# An antibody Fv against a Paenibacillus GNAT family N-acetyltransferase

Target, the acetyltransferase (possibly one domain of it): MQIQNENGRFFVANDGKDLAEITYSLDKEAGELVIDHTRVSEELRGQGTGQELVRAVVDKARNENLKIVPVCSYAAHQFEKHPEYKDVLSGNTGGRA

Starting Fv: VH: QVQLVQSGAEVKKPGSSVKVSCKASGGTFSNYLISWVRQAPGQGLEWMGWITIRDGTTNYAQKFQGRVIITADESSNTAYMELNSLKSEDTAVYYCAKSYAFEKDSPLFGYGIEFRIWGQGTMVTVSS VL: DIVLTQTPLSLPVSLGDQASISCRSSQSLEDFLGLDLLHWYLQKPGQSPKLLIYKGSNRFSGVPDRFSGSGSGTDFTLKISRVEAEDLGVYFCSQSDKSGLSTFGAGTKLELK

Modelled complex:
């Protein structure tokens, strides 16, 4: 299943049913994407879909020169597990190379 | 643009209580952590406590435990700080401040709070 | 509780001077991600505090380039490359520990000679 994007989210859908999503909002003044929700349906559990959704937001932040505020606990745990995401973590002065 | 607007100045007698409001506009209130910080005349800043809006979780400085009550009304985008059993030493400007609130089970919950946006302050004077 | 010690408590300057303010923490402020959780605020006369620098060295939105933060662990510095009249006021550092308890330094008053 492919990750799709529309304003404010990345998601995985099948036959018009959302099976997983990550939602975010843009704080334009701060240059930040605020991740507020991550959901993976039981149907997709154990396939790494949540990790792929967080990765999609990380890639968006990198491409758009934004930082991430991971208020959602799933996303925060992903930043703890993935030191390579630090380049887009809000409050890290290490920029993208 | 996020703004915090506080209620007006109060003059109180010792032994009474005060309740200061902090109304947020802009942004997404449910993502906020609202802190209360006071400043006595000519003095530094003193943290009193905070509330996370989504979870309703409060945390109070030990000095104020039992005297301070921090609440929020998500429907009106307003946080409140009530300070009971007022003393002359409680004369201060009371500020609210906004941070992002991480979810309760996050490794970042409550940690490294930066006060990004501040209210204009509310002067509370306690005198007989 | 984590104690933040600011020096100096008063810093007289002339406009155009470089200014340097120190904040020392009783414990390391480095988090598990390697970020230094020390923040700086300016309170101008008659105003509420405003965030200047967060997490050691990050300028907040709208903060001029003449402000810079540096340091790590327990020792932090705020520098102003060329002091302007609008920079006068009291500078505070702050931190919040894992239990959610915040503390502030005592403040440094930046004032004209």
């Amino acid at each position: 299943m492919q990750i799709q994007n529309e304003n404010g989210r990345f998601f995985v859908a099948n036959d018009g049913k959302d099976l997983a999503e990550i939602t975010y909002s843009l704080d334009k003044e701060a240059g930040e994407l605020v991740i507020d929700h991550t959901r993976v349906s039981e149907e997709l559990r154990g396939q790494g879909t949540g990790q792929e959704l967080v990765r999609a937001v990380v890639d968006k932040a990198r491409n758009e020169n934004l930082k991430i505020v991971p208020v959602c606990s799933y996303a925060a745990h992903q930043f703890e597990k993935h030191p390579e995401y630090k380049d887009v973590l809000s409050g890290n002065t290490g920029g993208r190379a | 643009q996020v703004q915090l607007v506080q209620s007006g100045a109060e003059v109180k007698k010792p032994g009474s209580s005060v309740k200061v409001s902090c109304k947020a506009s802009g942004g997404t209130f449910s993502n906020y952590l609202i802190s209360w910080v006071r400043q006595a005349p000519g003095q530094g800043l003193e943290w009193m406590g905070w509330i996370t809006i989504r979870d309703g979780t409060t945390n109070y400085a030990q000095k104020f435990q039992g005297r301070v009550i921090i609440t929020a009304d998500e429907s009106s985008n307003t946080a409140y700080m009530e300070l009971n059993s007022l003393k002359s030493e409680d004369t201060a400007v009371y500020y609210c401040a906004k941070s992002y609130a991480f979810e309760k089970d996050s490794p970042l919950f409550g940690y490294g709070i930066e006060f990004r946006i501040w209210g204009q302050g509310t002067m509370v004077t306690v005198s007989s | 509780d984590i104690v933040l010690t600011q020096t100096p408590l008063s810093l007289p300057v002339s406009l155009g001077d470089q200014a340097s303010i120190s904040c020392r923490s009783s414990q390391s402020l480095e988090d598990f991600l390697g970020l230094d959780l020390l923040h700086w605020y300016l309170q101008k006369p008659g105003q509420s505090p405003k965030l200047l620098i967060y997490k050691g060295s990050n300028r907040f939105s709208g903060v001029p380039d003449r402000f810079s933060g540096s340091g790590s662990g327990t020792d932090f510095t705020l520098k102003i490359s060329r002091v302007e009249a609008e920079d006068l006021g009291v500078y505070f550092c702050s931190q919040s520990d894992k239990s959610g308890l915040s503390t502030f330094g005592a403040g440094t008053k930046l004032e004209l000679k």

## The site

The site spanned target strands carrying Asp27, Glu32, Val34, Val69 and Pro70, a helical stretch from Ser73 to Glu80, and a loop from Leu89 to Thr93. At the start, CDR-H3 lay across the strands and helix, while CDR-L1 and CDR-L2 met the loop. All structures and binding effects here were predicted by computation, and none was measured.

Binder residues are marked VH or VL and numbered sequentially along each chain; unmarked residues belong to the target. Each mutant was made from and compared with the reference, the best design up to that point.

## CDR-H3 and CDR-L1 along the helix and loop

The first mutant combined VH Glu103Met with VL Phe32Thr, and predicted binding was improved. The glutamate had hydrogen-bonded to Ser73 and the Val71 backbone and rested against Cys72, whereas methionine only grazed Val71 and Ser73. Threonine gave up the phenylalanine's contact with Glu80. Elsewhere, VH Arg54 gained a hydrogen bond to the Asp36 backbone. Removing a partly buried charge may have helped, but the contacts offered no clear explanation. This mutant became the reference.

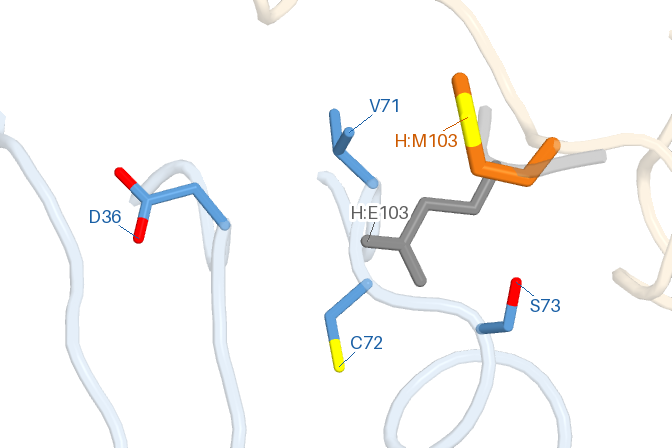
VH Glu103Met with Asp36, Val71, Cys72 and Ser73; close-ups show the old side chain in gray, the new one in orange and target residues in blue. Each close-up shows one of several predicted models, with close polar atoms joined by dashes; some don't hold up in repeat predictions, and the text doesn't count them.

VH Asp105Lys with VH Ser106Tyr reduced predicted binding. The aspartate had hydrogen-bonded to Ser73 and, through its backbone, to His77, while the serine lay against Ser73. Lysine merely brushed the helix, tyrosine found no lasting partner, and VH Pro107 lost Ala76 and His77. The longer side chains probably kept this turn from sitting close.

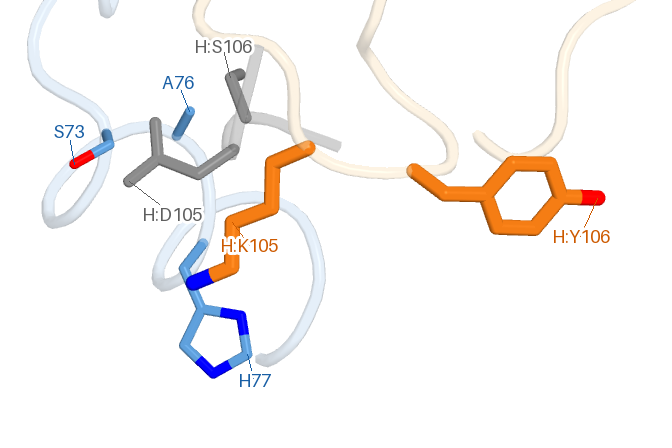
VH Asp105Lys and VH Ser106Tyr with Ser73, Ala76 and His77.

Pairing VH Leu108Phe with VL Leu35Arg improved predicted binding. The VH leucine had touched Ala76, and the broader phenylalanine reached Pro70 as well, a suitable nonpolar partner for a ring. The VL leucine had held only Asn92 in the reference; arginine also lay along Leu89 and Gly91 and hydrogen-bonded to the Ser90 backbone. Either could have contributed, and both were carried forward.

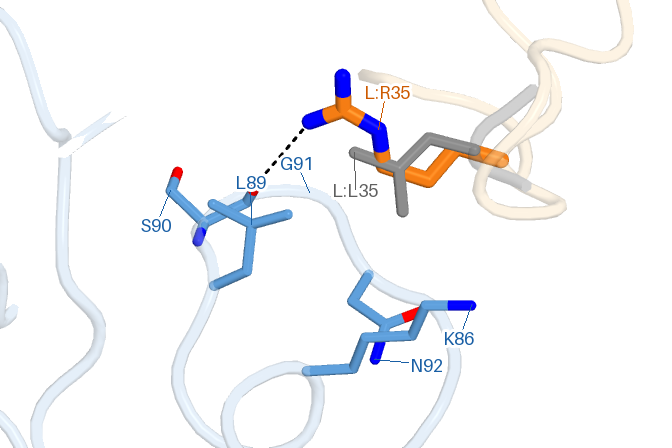
VL Leu35Arg with Lys86 and the loop from Leu89 to Asn92.

## CDR-H2 and the VL loops

With VH Thr52Ile, VL Glu30Val and VL Leu37Gly, predicted binding was improved. None of these positions touched the target consistently before or after, so direct contacts could not account for the gain. An effect on loop shape or overall charge was possible. All three replacements entered the reference.

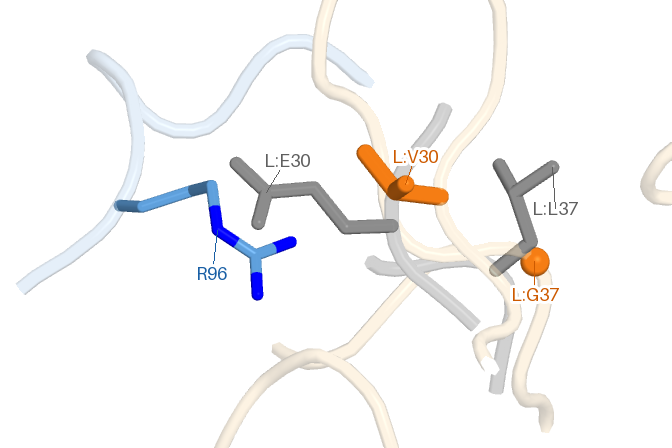
VL Glu30Val and VL Leu37Gly with Arg96.

A mutant carrying VH Ser106Gly, VL Lys55Asn and VL Ser57Trp had reduced predicted binding. Glycine loosened the serine's contact with Ser73, asparagine stayed against Gly91 as lysine had, and tryptophan reached Gly94. Although VH Met103 and VL Thr32 gained contacts, VH Phe108 lost one with Leu89 and VH Arg54 lost its hydrogen bond. No single replacement could be blamed.

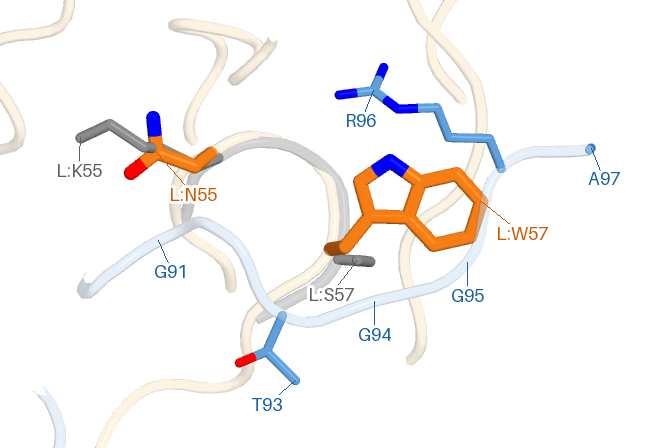
VL Ser57Trp and VL Lys55Asn with Gly91 and Thr93 to Ala97.

VH Asp105Asn and VL Arg35Leu left predicted binding essentially unchanged, so the reference was kept. Asparagine preserved both hydrogen bonds of the aspartate, suggesting that size and polarity mattered more than charge. Leucine covered the same loop residues as arginine but lacked the bond to Ser90, which therefore appeared dispensable.

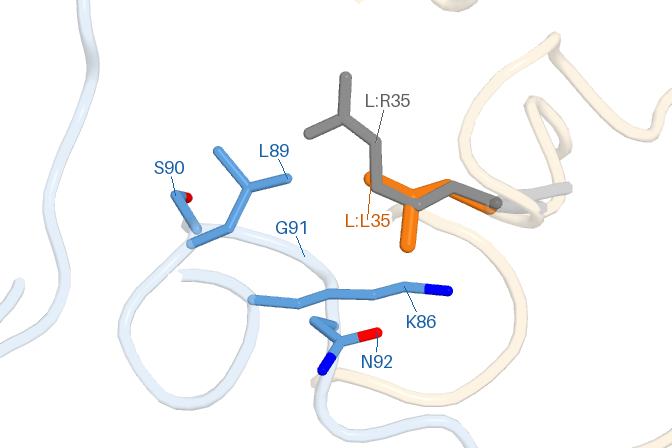
VL Arg35Leu with Lys86 and Leu89 to Asn92.

Predicted binding was reduced by VH Pro107Thr together with VL Leu33Ile. Proline had rested on Ala76, His77 and Glu80; threonine hydrogen-bonded to Glu80 but left the other two, and VH Asp105 lost its bond to His77. Isoleucine shifted its packing from Lys86 to Leu89 while keeping the backbone bond to Lys86. Proline restricts the backbone, and its removal plausibly loosened the fit to the helix.

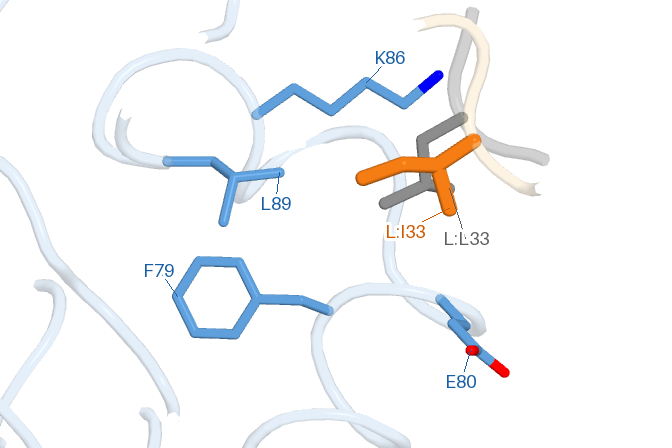
VL Leu33Ile with Phe79, Glu80, Lys86 and Leu89.

## The strand surface and the flanking loop

The combination of VH Asn31Tyr and VL Arg35His reduced predicted binding. Asparagine had only skimmed the strands, whereas tyrosine packed against Val34 and Asp36 and hydrogen-bonded to the latter. Histidine kept Leu89 and Asn92 but lost Gly91 and the Ser90 bond. The added contacts did not yield a better design, and the cause of the decline remained unclear.

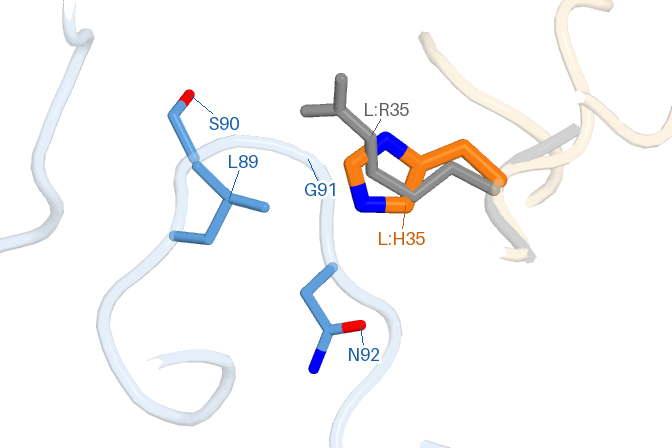
VL Arg35His with Leu89, Ser90, Gly91 and Asn92.

VH Tyr100Asp, VH Phe102Tyr and VL Lys55Phe together greatly reduced predicted binding. The original tyrosine had covered Val34, Val69 and Val71 and hydrogen-bonded to Asp27. Aspartate kept only Val69 and placed a negative charge near Glu32. The new tyrosine at VH 102 lost Val69, while the VL phenylalanine still met Gly91. Exposing the valines and introducing repulsion were the likeliest costs.

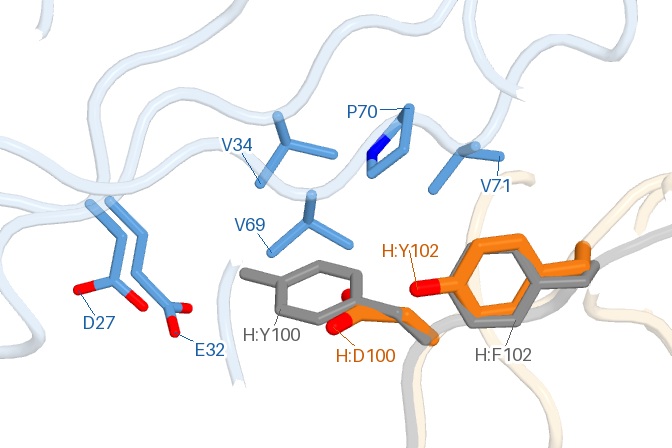
VH Tyr100Asp and VH Phe102Tyr with Asp27, Glu32, Val34 and Val69 to Val71.

Predicted binding was about the same after VL Leu33Val and VL Tyr54Phe, which were not retained. Valine, like isoleucine earlier, traded packing on Lys86 for Leu89 and kept the backbone bond. Phenylalanine lay on Gly91 as tyrosine had, so the hydroxyl seemed unnecessary. Tolerance of valine also pointed toward the proline replacement as the cause of the earlier loss with isoleucine.

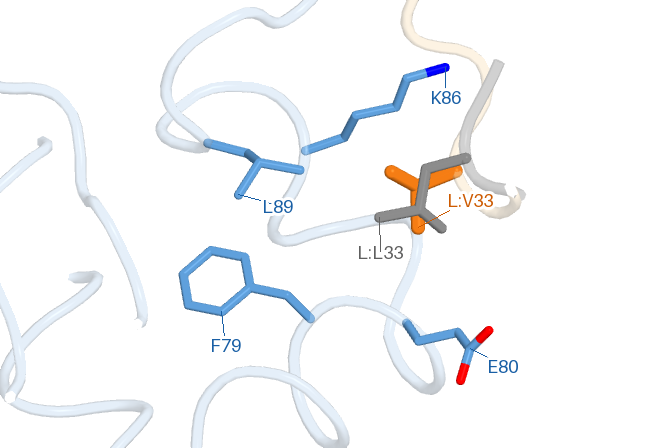
VL Leu33Val with Phe79, Glu80, Lys86 and Leu89.

VL Gly34Ala with VL Arg35Phe also left predicted binding practically unchanged. Alanine came just within reach of Lys86, which VL Leu33 no longer packed against. Phenylalanine gave up nearly all the arginine's loop contacts and only brushed Gly91. Those contacts apparently contributed little, and the reference stood.

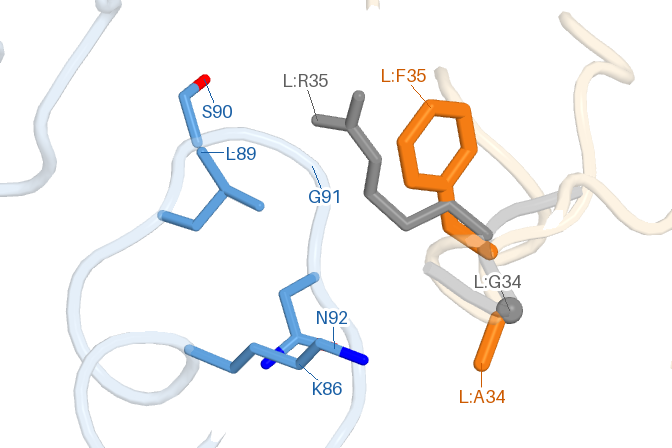
VL Arg35Phe and VL Gly34Ala with Lys86 and Leu89 to Asn92.

For VH Asn31Asp with VL Tyr54Phe, predicted binding was effectively unchanged. Aspartate brought a like charge near Asp36, VH Arg54 lost its backbone partner there, and phenylalanine again covered Gly91. Neither replacement was adopted. Repulsion may have been tolerated because this position lay at the rim, where water can screen charges.

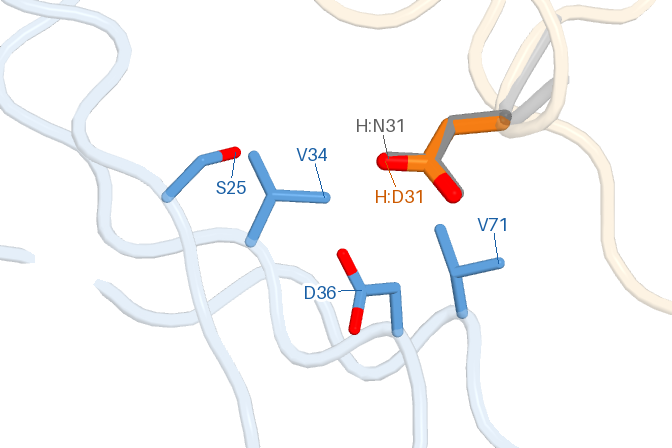
VH Asn31Asp with Ser25, Val34, Asp36 and Val71.

## The base and tip of CDR-H3

A mutant with VH Thr28Phe, VH Pro107Lys and VH Arg116Phe showed sharply reduced predicted binding. Its position on the target could not be modelled reliably, so its contacts were unknown. The threonine had only grazed Ser25, but the proline had fitted the helix, and the arginine had formed a salt bridge with Glu32 and a hydrogen bond to Ser90. Replacing the latter two may have removed supports on both sides of the loop.

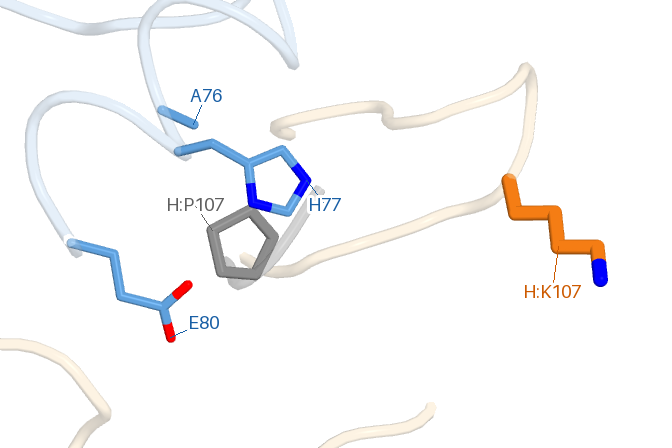
VH Pro107Lys with Ala76, His77 and Glu80, the mutant overlaid on the reference pose.

Predicted binding was greatly reduced with VH Lys98Gln and VH Arg116Gly. Neither lysine nor glutamine held the target, while glycine abolished the arginine's links to Glu32 and Ser90. VH Tyr100 picked up a hydrogen bond to Glu32, but packing loosened at Ser73, Lys86 and Gly91. The salt bridge probably anchored the loop, although an indirect role for the lysine could not be excluded.

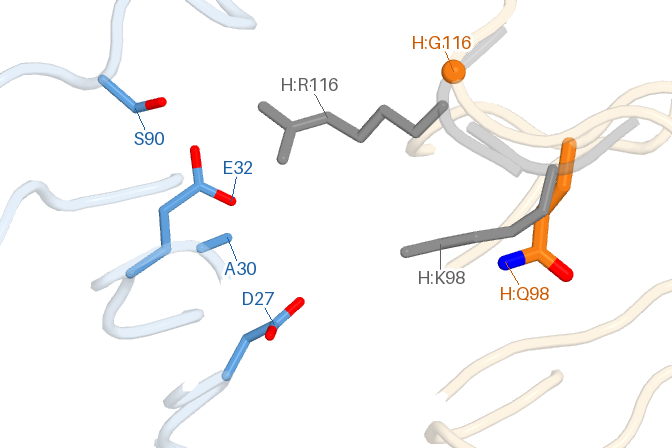
VH Arg116Gly and VH Lys98Gln with Asp27, Ala30, Glu32 and Ser90.

Introducing VH Asp105Ser, VH Ser106His and VH Pro107Trp reduced predicted binding. Serine lost the aspartate's hydrogen bonds, histidine reached His77 as well as Ser73, and tryptophan kept none of the proline's contacts. VH Phe109 came onto the helix, but VH Phe102 left Pro70 and Val71, and VH Phe108 left Pro70. Remodelling the turn seemed to have displaced the neighboring rings.

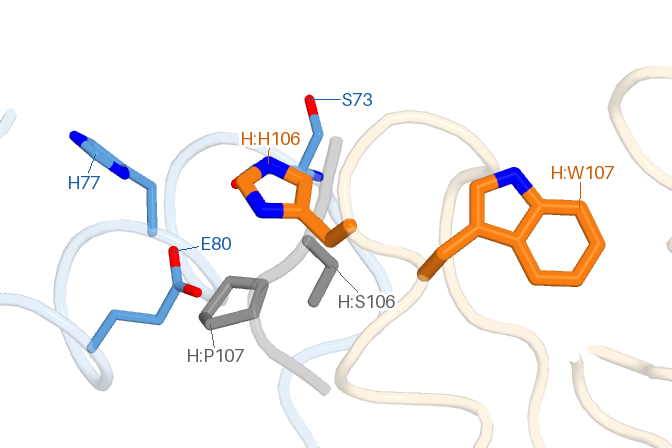
VH Pro107Trp and VH Ser106His with Ser73, His77 and Glu80, the reference binder overlaid on the mutant's pose.

## The valine patch and the interface rim

VH Asn31Lys with VH Tyr100Asn gave reduced predicted binding. Lysine formed a salt bridge with Asp36, where the original residue had made only a glancing contact. The new asparagine kept Val69 but lost Val34, Val71 and the Asp27 bond. Because it was uncharged, the result suggested that losing the ring was costly even without repulsion.

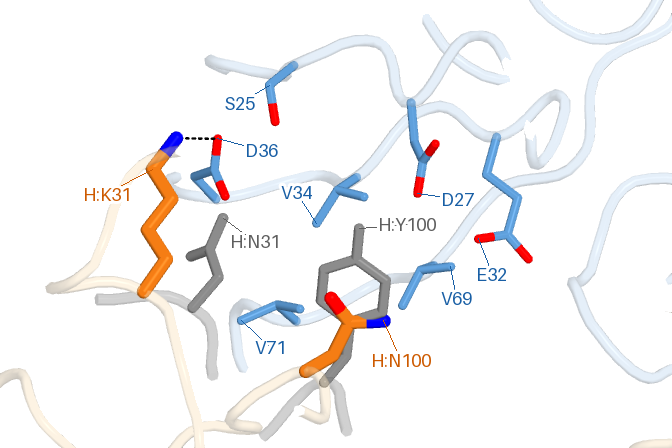
VH Tyr100Asn and VH Asn31Lys with Ser25, Asp27, Glu32, Val34, Asp36, Val69 and Val71.

With VL Asp36Trp and VL Ser57Thr, predicted binding was roughly unchanged, and the reference remained. The aspartate had lacked a steady partner; tryptophan lay against Thr93 and hydrogen-bonded to it through its own backbone. Threonine, like serine, only skimmed the loop. Contact with this glycine-rich, possibly mobile end of the target seemed worth little.

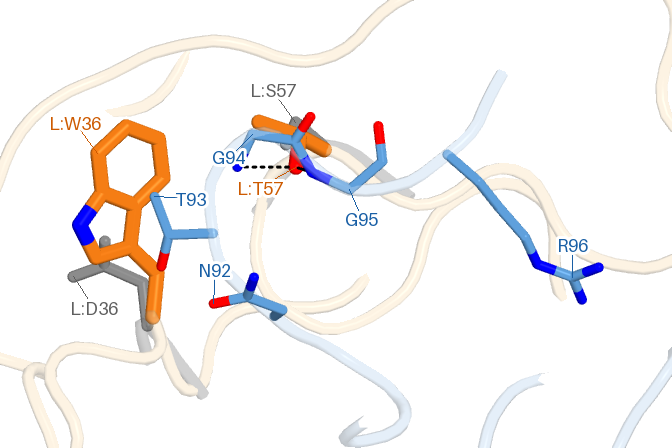
VL Ser57Thr and VL Asp36Trp with Asn92 to Arg96.

VH Tyr100Trp and VL Asp36Tyr left predicted binding nearly unchanged and were not kept. Tryptophan covered the same valines as the original tyrosine without bonding to Asp27, and the VL tyrosine stayed clear of the target. Alongside the aspartate and asparagine mutants, this implied that aromatic coverage mattered more than the hydrogen bond.

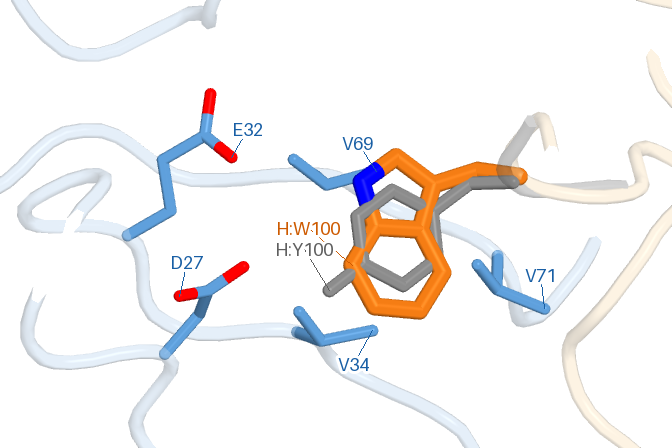
VH Tyr100Trp with Asp27, Glu32, Val34, Val69 and Val71.

## What the target favored

The best design was the fourth mutant, carrying VH Thr52Ile, Glu103Met and Leu108Phe and VL Glu30Val, Phe32Thr, Leu35Arg and Leu37Gly. Its interface was modelled with confidence, and predicted binding was greatly improved over the start.

Its sequence: VH: QVQLVQSGAEVKKPGSSVKVSCKASGGTFSNYLISWVRQAPGQGLEWMGWIIIRDGTTNYAQKFQGRVIITADESSNTAYMELNSLKSEDTAVYYCAKSYAFMKDSPFFGYGIEFRIWGQGTMVTVSS VL: DIVLTQTPLSLPVSLGDQASISCRSSQSLVDTLGRDGLHWYLQKPGQSPKLLIYKGSNRFSGVPDRFSGSGSGTDFTLKISRVEAEDLGVYFCSQSDKSGLSTFGAGTKLELK

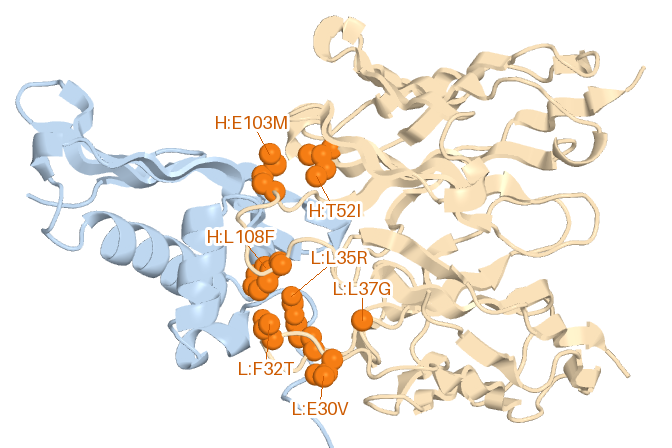
The whole complex, with the target in pale blue, the binder in pale orange and side chains differing from the start as orange spheres.

Since every mutant combined replacements, preferences at single positions remained inferences. The predictions favored an interface carried by CDR-H3: a large aromatic at VH 100 over Val34, Val69 and Val71, with phenylalanines at VH 102 and 108 around Pro70. VH Arg116 supplied the positive charge opposite Glu32. Against the helix, they favored a compact turn of aspartate or asparagine at VH 105, serine at 106 and proline at 107.

VL was more permissive. Leucine or valine served at VL 33, whose backbone bonded to Lys86, and tyrosine or phenylalanine at VL 54 against Gly91. Arginine, leucine and phenylalanine were all tolerated at VL 35.

The predictions argued against small polar residues over the valines, especially an acid near Glu32, against removing VH Arg116, and against bulky residues in the turn. Extra contacts at the rim, with Asp36 or Thr93, brought no predicted gain in the combinations tried.